# Nanobody mutants against an Hpt domain-containing protein

The target is an Hpt domain-containing protein from Pseudomonadaceae.

Target sequence: MPDLPMDLDPVVQSTLRELMQDDYPLLLDTFIQDGKKRLATLASSLERQHWDTFRQAAHSFKGSCGNMGAEALQYACERAEQAGLHGDAEVASQCYLEMRELFQRVQLRLER

Starting nanobody, numbered sequentially rather than by an antibody scheme: EVQLVESGGGLVKPGGSLRLSCAASGFIFRVLSLAWFRQAPGKEREFVSAINYFGNTEYADSVKGRFTISRDNAKNSLYLQMNSLRAEDTAVYYCAAVFRLFRPLSREETYDYWGQGTLVTVSS

Modelled complex:
Amino acid sequence: MPDLPMDLDPVVQSTLRELMQDDYPLLLDTFIQDGKKRLATLASSLERQHWDTFRQAAHSFKGSCGNMGAEALQYACERAEQAGLHGDAEVASQCYLEMRELFQRVQLRLER
Amino acid sequence: EVQLVESGGGLVKPGGSLRLSCAASGFIFRVLSLAWFRQAPGKEREFVSAINYFGNTEYADSVKGRFTISRDNAKNSLYLQMNSLRAEDTAVYYCAAVFRLFRPLSREETYDYWGQGTLVTVSS
Repeated sequence: MPDLPMDLDPVVQSTLRELMQDDYPLLLDTFIQDGKKRLATLASSLERQHWDTFRQAAHSFKGSCGNMGAEALQYACERAEQAGLHGDAEVASQCYLEMRELFQRVQLRLER
Repeated sequence: EVQLVESGGGLVKPGGSLRLSCAASGFIFRVLSLAWFRQAPGKEREFVSAINYFGNTEYADSVKGRFTISRDNAKNSLYLQMNSLRAEDTAVYYCAAVFRLFRPLSREETYDYWGQGTLVTVSS
């Protein structure tokens, strides 16, 4: 059966703690700042229907989520990227709201 | 805001050396992956070299053994030491950065932050 994507993959997180050691909190802060920037860009580009900007921000956020093992959020970014590619405002709006919610859940889990 | 500013370009004779610098500001430099790309006139921008958080490096085949990438996290700076320069190394060199920990680091579309470039001319 297909599994639902995880908010945060614990194996990826344990690996990052081992690799990054004392820099792990810096990695978390960087991800949080990047995520906030990407969501702000997504919101403004959605409002203005600047689809290339929307698509690029979704693409970048997808990569950032991949670093952290934020699987559900990464999948939402992929869908947002496709919506931006096709200029699909309704789907893009739904993806944005979903990404905002998922990012909030990821933040809470990262703060422990 | 992340800003990248290249310097160190110039005119050099074949066989010569140059050291390019890239100063970064506005972001936490040491967790970023960093790269150099170059664009010769009439050609597409191509990968030169990259270095990640762990110090792992990648080089385009055309520059291996001649160019060395390095980073100084205390100074928020990226460097490219270019030795044994050839006419085909003539290009505008760009510094690039991205919040990506793992390979692949050689693809242009991976990078989010770009400098404006510094010109290197290798000519007799």

All structures and binding outcomes here are computational predictions, not measurements.

## 1. Proline in place of Ile28

The binder's Ile28, in CDR1, rests against target Leu26. What does proline do here?

Result: Predicted binding is improved, and this mutant becomes the best design so far. Pro28 touches the same leucine, so the contacts do not explain the gain. Proline's restricted backbone may help hold the loop in shape.

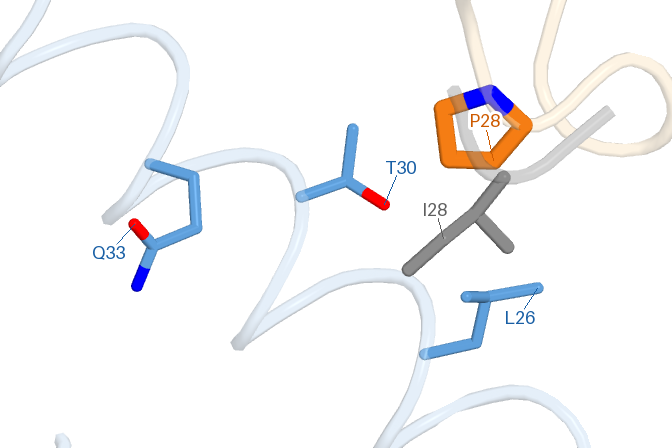
Proline in place of Ile28 near target Leu26, Thr30 and Gln33, with the old side chain gray, the new one orange and target residues blue. In every panel, a dashed line is a polar contact in that particular model; some don't hold up in repeat predictions, and the text doesn't count them.

## 2. Lysine in place of Phe99

In CDR3, Phe99 lies against target Leu27, Thr30, Phe31, Asp34 and Ser64, and makes a backbone hydrogen bond to Asn67. How does lysine compare?

Result: Computed binding goes down sharply, and the edit is dropped. The model finds no reliable placement for the nanobody. A flexible, charged chain is probably a poor substitute for a ring on this partly hydrophobic surface.

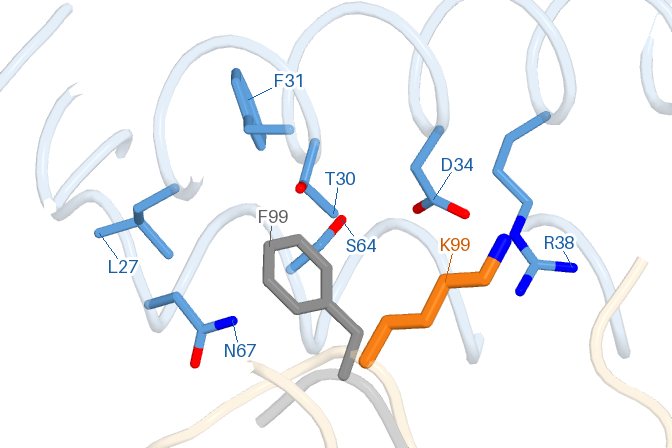
Lysine in place of Phe99, overlaid on the earlier pose, with target Leu27, Thr30, Phe31 and Asp34.

## 3. Serine in place of Phe99, tyrosine in place of Arg103

Binder Phe99 covers the patch around target Leu27 and Phe31, while binder Arg103 has no lasting target contact. What happens when both change?

Result: The mutant is far less likely to bind, by the model, and is set aside. No dependable complex emerges. Serine may be too small and polar for the patch, though the edits cannot be judged separately.

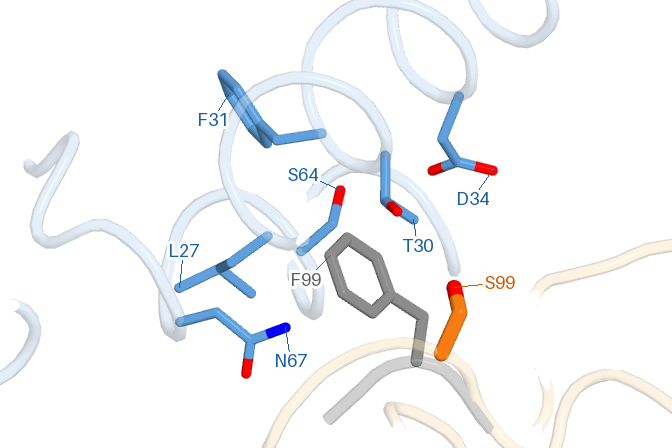
Serine in place of Phe99, overlaid on the earlier pose, with target Leu27, Phe31 and Ser64.

## 4. Methionine in place of Phe27, leucine in place of Phe54

Phe27 in CDR1 touches target Thr30, and Phe54 in CDR2 touches target Leu19. How do nonaromatic hydrophobic residues fare?

Result: Predicted binding is greatly reduced, and neither edit is kept. The binding arrangement becomes uncertain. Shape may matter as well as hydrophobicity, but either edit could be responsible.

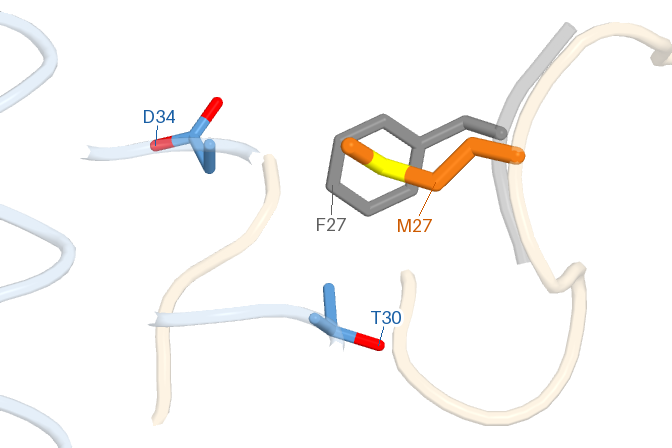
Methionine in place of Phe27, overlaid on the earlier pose, with target Thr30 and Asp34.

## 5. Asparagine in place of Arg100

Arg100 in CDR3 only grazes target Gly63 and Asn67. What does a shorter, neutral side chain do?

Result: Computed binding goes down, so arginine stays. Asparagine brushes the same residues. Binder Phe102 gains contact with target Asn67, while binder Phe99 loses its backbone hydrogen bond to that residue, suggesting an unfavorable shift in the loop.

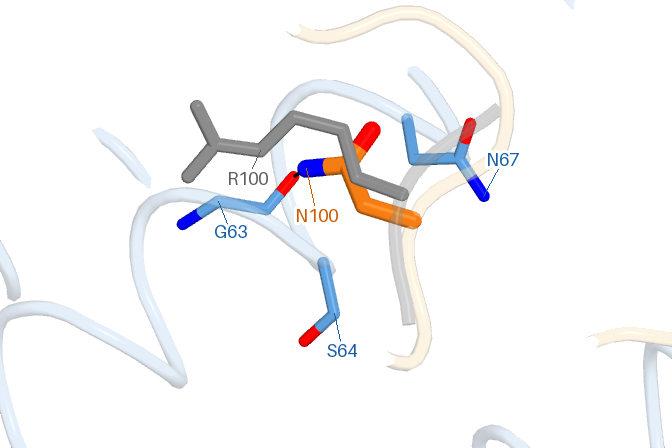
Asparagine in place of Arg100, with target Gly63, Ser64 and Asn67.

## 6. Tryptophan in place of Arg30, asparagine in place of Tyr53

Arg30 in CDR1 forms a salt bridge with target Asp23 and touches Leu26. Tyr53 in CDR2 lies against target Met20 and Asp23, hydrogen bonding to the latter. What follows from replacing both?

Result: The pair is predicted to be very harmful and is discarded. The model cannot settle on a bound position. Both edits remove partners of target Asp23, a plausible cause, although their shares are unknown.

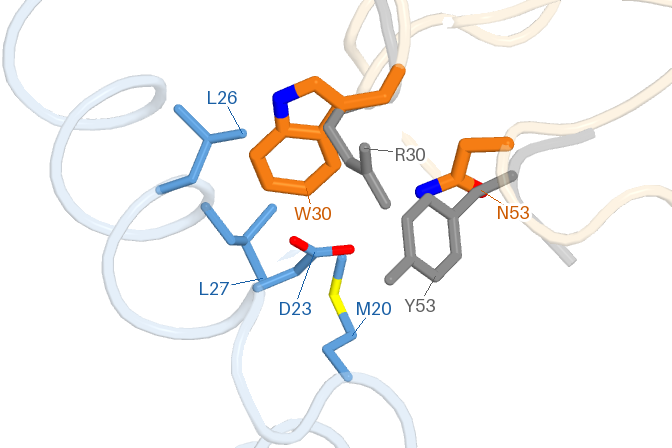
Tryptophan in place of Arg30 and asparagine in place of Tyr53, overlaid on the earlier pose, with target Met20, Asp23 and Leu26.

## 7. Lysine in place of Tyr53, tyrosine in place of Asp112

Binder Tyr53 meets target Met20 and Asp23. Asp112 in CDR3 makes a salt bridge to target Arg38 and a hydrogen bond to Ser60. How does this combination fare?

Result: The mutant is expected to be a much weaker binder and is not retained. Its placement is unreliable. Losing the ring at 53, the negative charge at 112, or both could account for this.

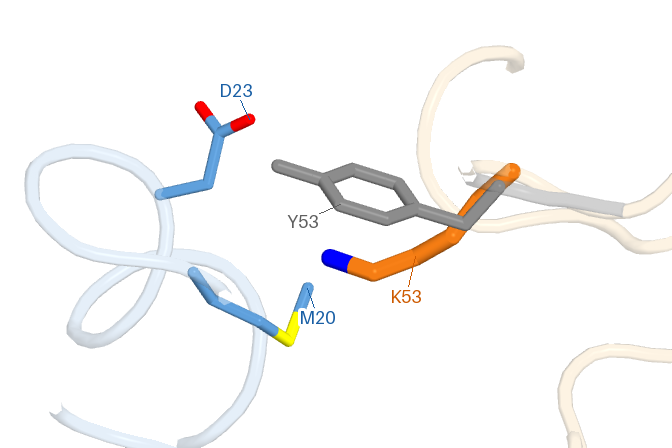
Lysine in place of Tyr53, overlaid on the earlier pose, with target Met20 and Asp23.

## 8. Proline in place of Val31

Binder Val31 sits against target Leu26 and Thr30. What is the effect of another proline in CDR1?

Result: Predicted binding is strongly reduced, and valine remains. There is no trustworthy complex to inspect. Proline lacks a backbone amide hydrogen and may distort the loop here, even though it suits position 28.

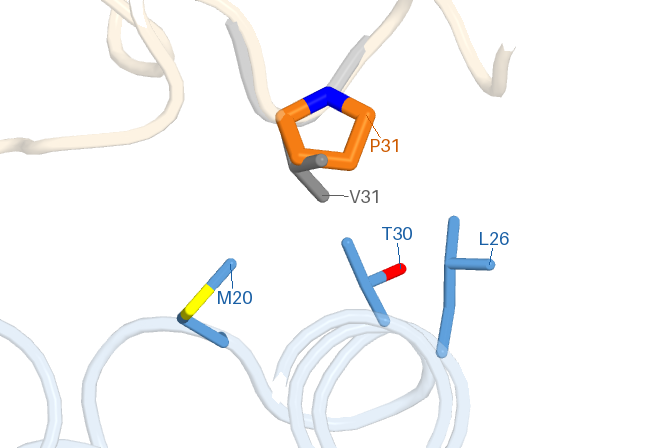
Proline in place of Val31, overlaid on the earlier pose, with target Met20, Leu26 and Thr30.

## 9. Glycine in place of Tyr113

Tyr113 in CDR3 hydrogen bonds to target Arg38. What happens without its side chain?

Result: Computed binding falls steeply, so tyrosine stays. The new contacts cannot be assigned reliably. Glycine removes both ring and hydroxyl, and may also loosen the loop beside binder Asp112.

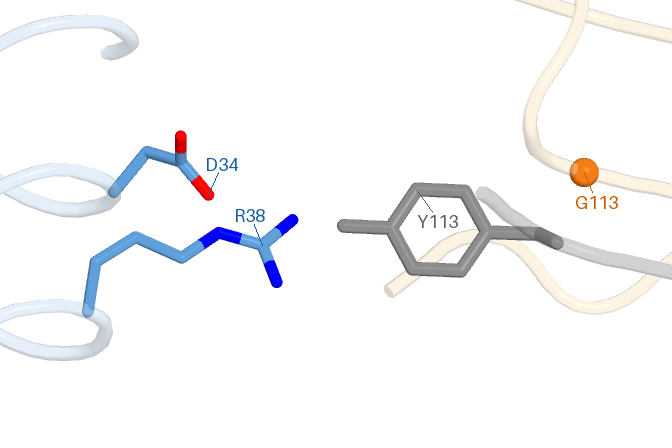
Glycine in place of Tyr113, with target Asp34 and Arg38.

## 10. Tyrosine in place of Phe99

Binder Phe99 nestles among target Leu27, Thr30, Phe31, Asp34 and Ser64. What does adding a hydroxyl to its ring do?

Result: The edit is predicted to be very harmful and is rejected. The model no longer places the nanobody with confidence. The site may lack room for the hydroxyl, or bury it without a suitably positioned partner.

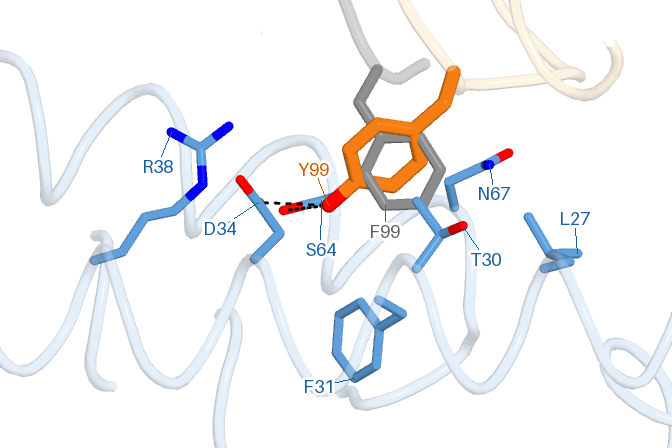
Tyrosine in place of Phe99, with target Leu27, Phe31, Asp34 and Ser64.

## 11. Serine in place of Phe27, phenylalanine in place of Tyr113

Binder Phe27 touches target Thr30, and binder Tyr113 hydrogen bonds to target Arg38. What comes of removing the former's ring and the latter's hydroxyl?

Result: By the model, this mutant is far less likely to bind, and both edits are dropped. Ser27 has no persistent target contact, and Phe113 only skims target Lys37 and Arg38. Lost hydrogen bonding to this basic patch may contribute, as may a small polar residue at 27.

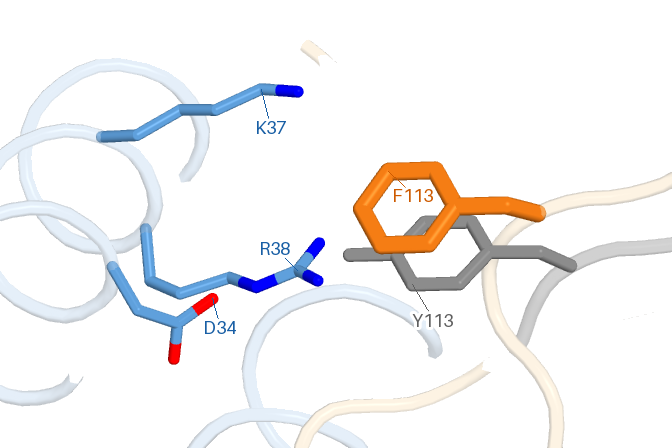
Phenylalanine in place of Tyr113, with target Asp34, Lys37 and Arg38.

## 12. Glutamate in place of Phe27, alanine in place of Glu109

Binder Phe27 leans on target Thr30, while Glu109 in CDR3 makes a backbone hydrogen bond to target His59. How do these replacements compare?

Result: Predicted binding is reduced, and the pair is left behind. Ala109 preserves the backbone bond, while Glu27 makes no stable target contact. A charge may be unsuitable at 27, or the acid at 109 may be missed.

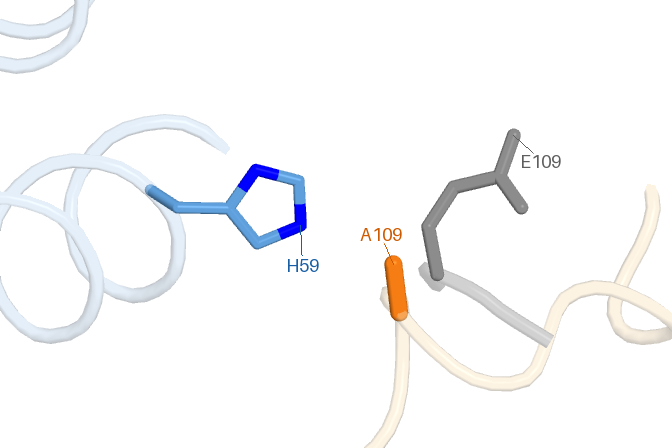
Alanine in place of Glu109, with target His59.

## 13. Lysine in place of Tyr53

Binder Tyr53 contacts target Met20 and hydrogen bonds to Asp23. What does lysine do as the only edit?

Result: A much weaker binder is expected, so tyrosine remains. No convincing bound arrangement appears, even with binder Asp112 intact. Lysine could in principle pair with target Asp23, but probably cannot reproduce the ring's fit against Met20.

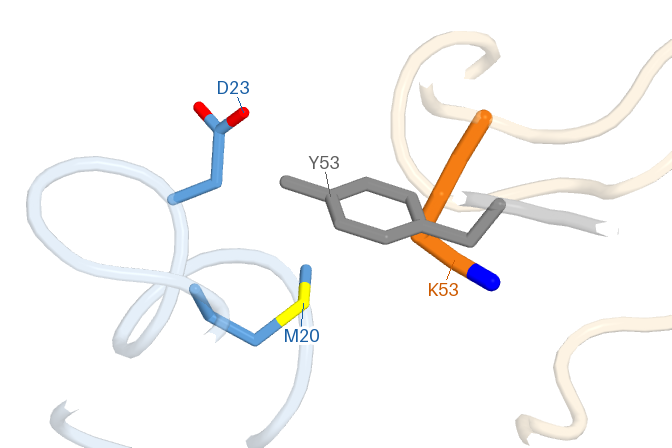
Lysine in place of Tyr53, with target Met20 and Asp23.

## 14. Valine in place of Phe99

Binder Phe99 reaches from target Leu27 and Phe31 across to Ser64. How does a smaller hydrophobic residue perform?

Result: Computed binding goes far down, and the edit is discarded. The nanobody's position is unresolved. Together with lysine, serine and tyrosine, valine suggests that this site needs both the size and the nonpolar character of phenylalanine.

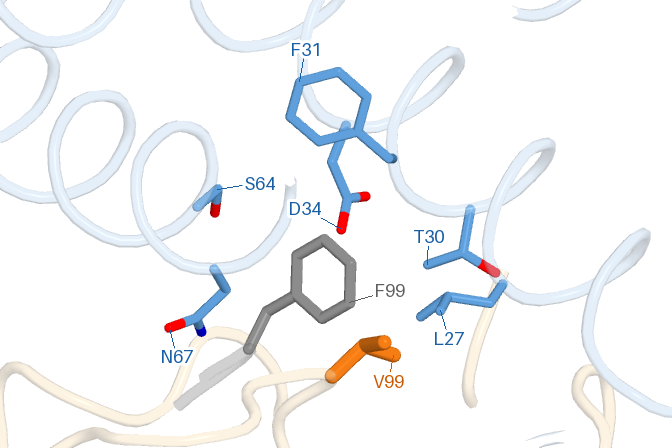
Valine in place of Phe99, with target Leu27, Thr30, Phe31 and Ser64.

## 15. Histidine in place of Arg30

Binder Arg30 pairs with the charge of target Asp23 and lies against Leu26. What changes with histidine?

Result: Predicted binding is greatly reduced, and arginine is retained. The model offers no secure placement. Histidine is shorter and mostly uncharged at neutral pH, so it probably cannot sustain the salt bridge.

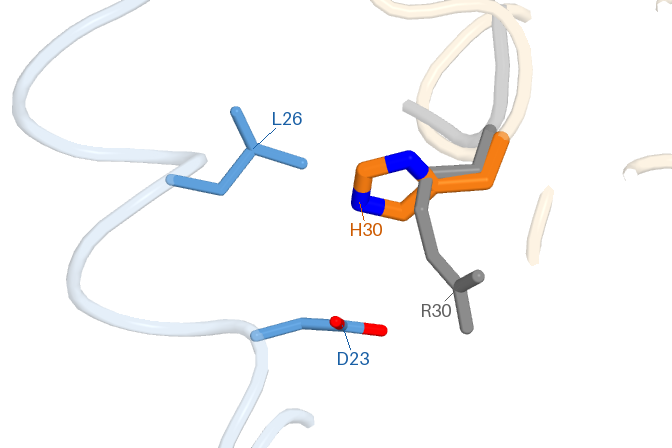
Histidine in place of Arg30, overlaid on the earlier pose, with target Asp23 and Leu26.

## 16. Aspartate in place of Thr110

Thr110 in CDR3 has no consistent contact with the target. What does an acidic side chain do here?

Result: The edit is predicted to be helpful and joins Pro28 in the best design so far. Asp110 hydrogen bonds to target His59. Binder Arg100 also settles against target Gly63, while binder Phe102 loses contact with target Leu16. The new bond is a likely source of the gain, since a carboxylate readily accepts a hydrogen bond from histidine.

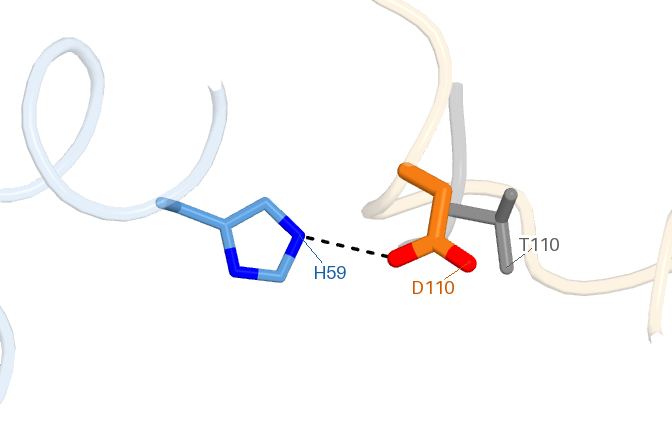
Aspartate in place of Thr110, with target His59.

## 17. Glutamine in place of Asp112

Binder Asp112 forms a salt bridge with target Arg38 and a hydrogen bond with Ser60. How does a longer, neutral amide compare?

Result: Computed binding drops sharply, so aspartate stays. Gln112 hydrogen bonds to target Asp34 and rests on Ser60, but the salt bridge is gone. Among other shifts, binder Phe99 trades target Asp34 for Met68, and binder Arg100 loses its packing against target Gly63. The new contacts apparently cannot make up for the charge pair.

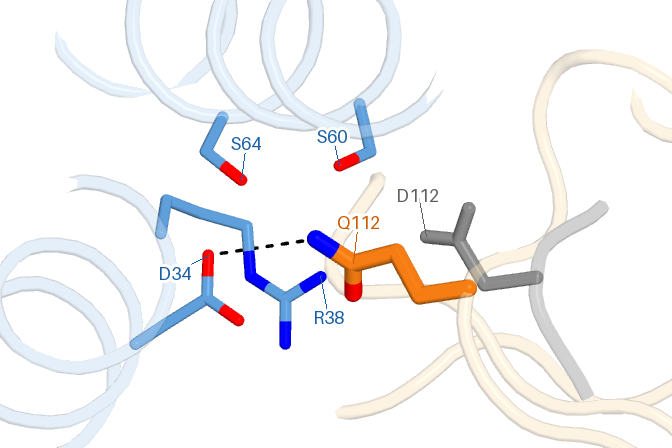
Glutamine in place of Asp112, with target Asp34, Arg38 and Ser60.

## 18. Leucine in place of Phe27, histidine in place of Leu32

In CDR1, Phe27 touches target Thr30, while binder Leu32 has no regular target partner. What happens when both are replaced?

Result: Computed binding goes up, and both edits enter the best design so far. Leu27 has no lasting target contact, His32 only brushes target Thr30, and binder Tyr113 moves its hydrogen bond from target Arg38 to Lys37. These contacts do not clearly explain the gain, and neither edit can be credited alone.

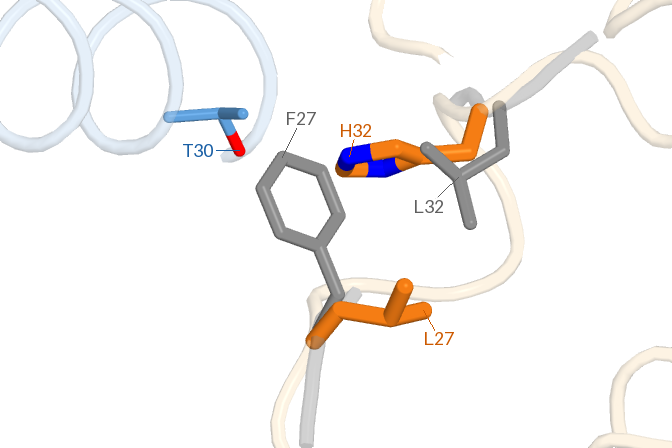
Leucine in place of Phe27 and histidine in place of Leu32, with target Thr30.

## What the target wants from a binder

The best design overall carries Leu27, Pro28, His32 and Asp110. It is expected to be a much stronger binder than the starting nanobody, and its interface is modelled with confidence.

Final sequence: EVQLVESGGGLVKPGGSLRLSCAASGLPFRVHSLAWFRQAPGKEREFVSAINYFGNTEYADSVKGRFTISRDNAKNSLYLQMNSLRAEDTAVYYCAAVFRLFRPLSREEDYDYWGQGTLVTVSS

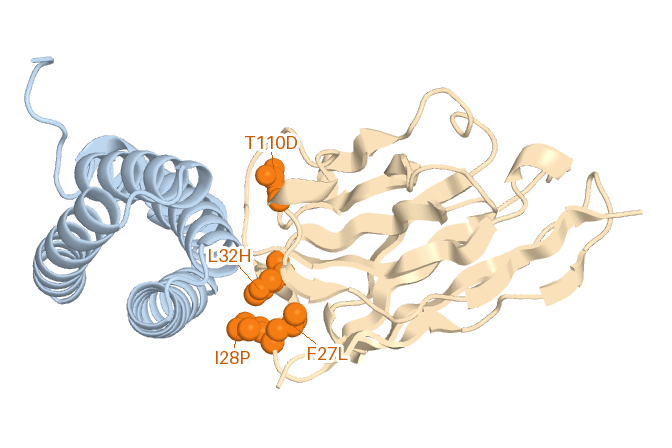
The whole final complex, with the target pale blue, the binder pale orange and side chains that differ from the start as orange spheres.

On this helical surface, the predictions favor a closely fitted hydrophobic center. Binder Phe99 is preferred against target Leu27 and Phe31 over every replacement tried. Binder Pro28 and Val31 cover target Leu26 and Thr30. Binder Phe54 meets target Leu19, and binder Leu101 meets target Met20 and Leu27, though neither position is tested alone.

Around that center, they favor matched polar partners: arginine at 30 and tyrosine at 53 for target Asp23, aspartate at 110 for target His59, aspartate at 112 for target Arg38 and Ser60, and tyrosine at 113 for target Lys37 or Arg38. Arginine is also preferred to asparagine at 100.

The predictions argue against neutralizing either salt bridge, removing the rings at 53, 99 or 113, adding a hydroxyl at 99, or putting proline at 31. Binder position 27 need not be aromatic, but its preference remains uncertain because it only ever changes alongside another residue.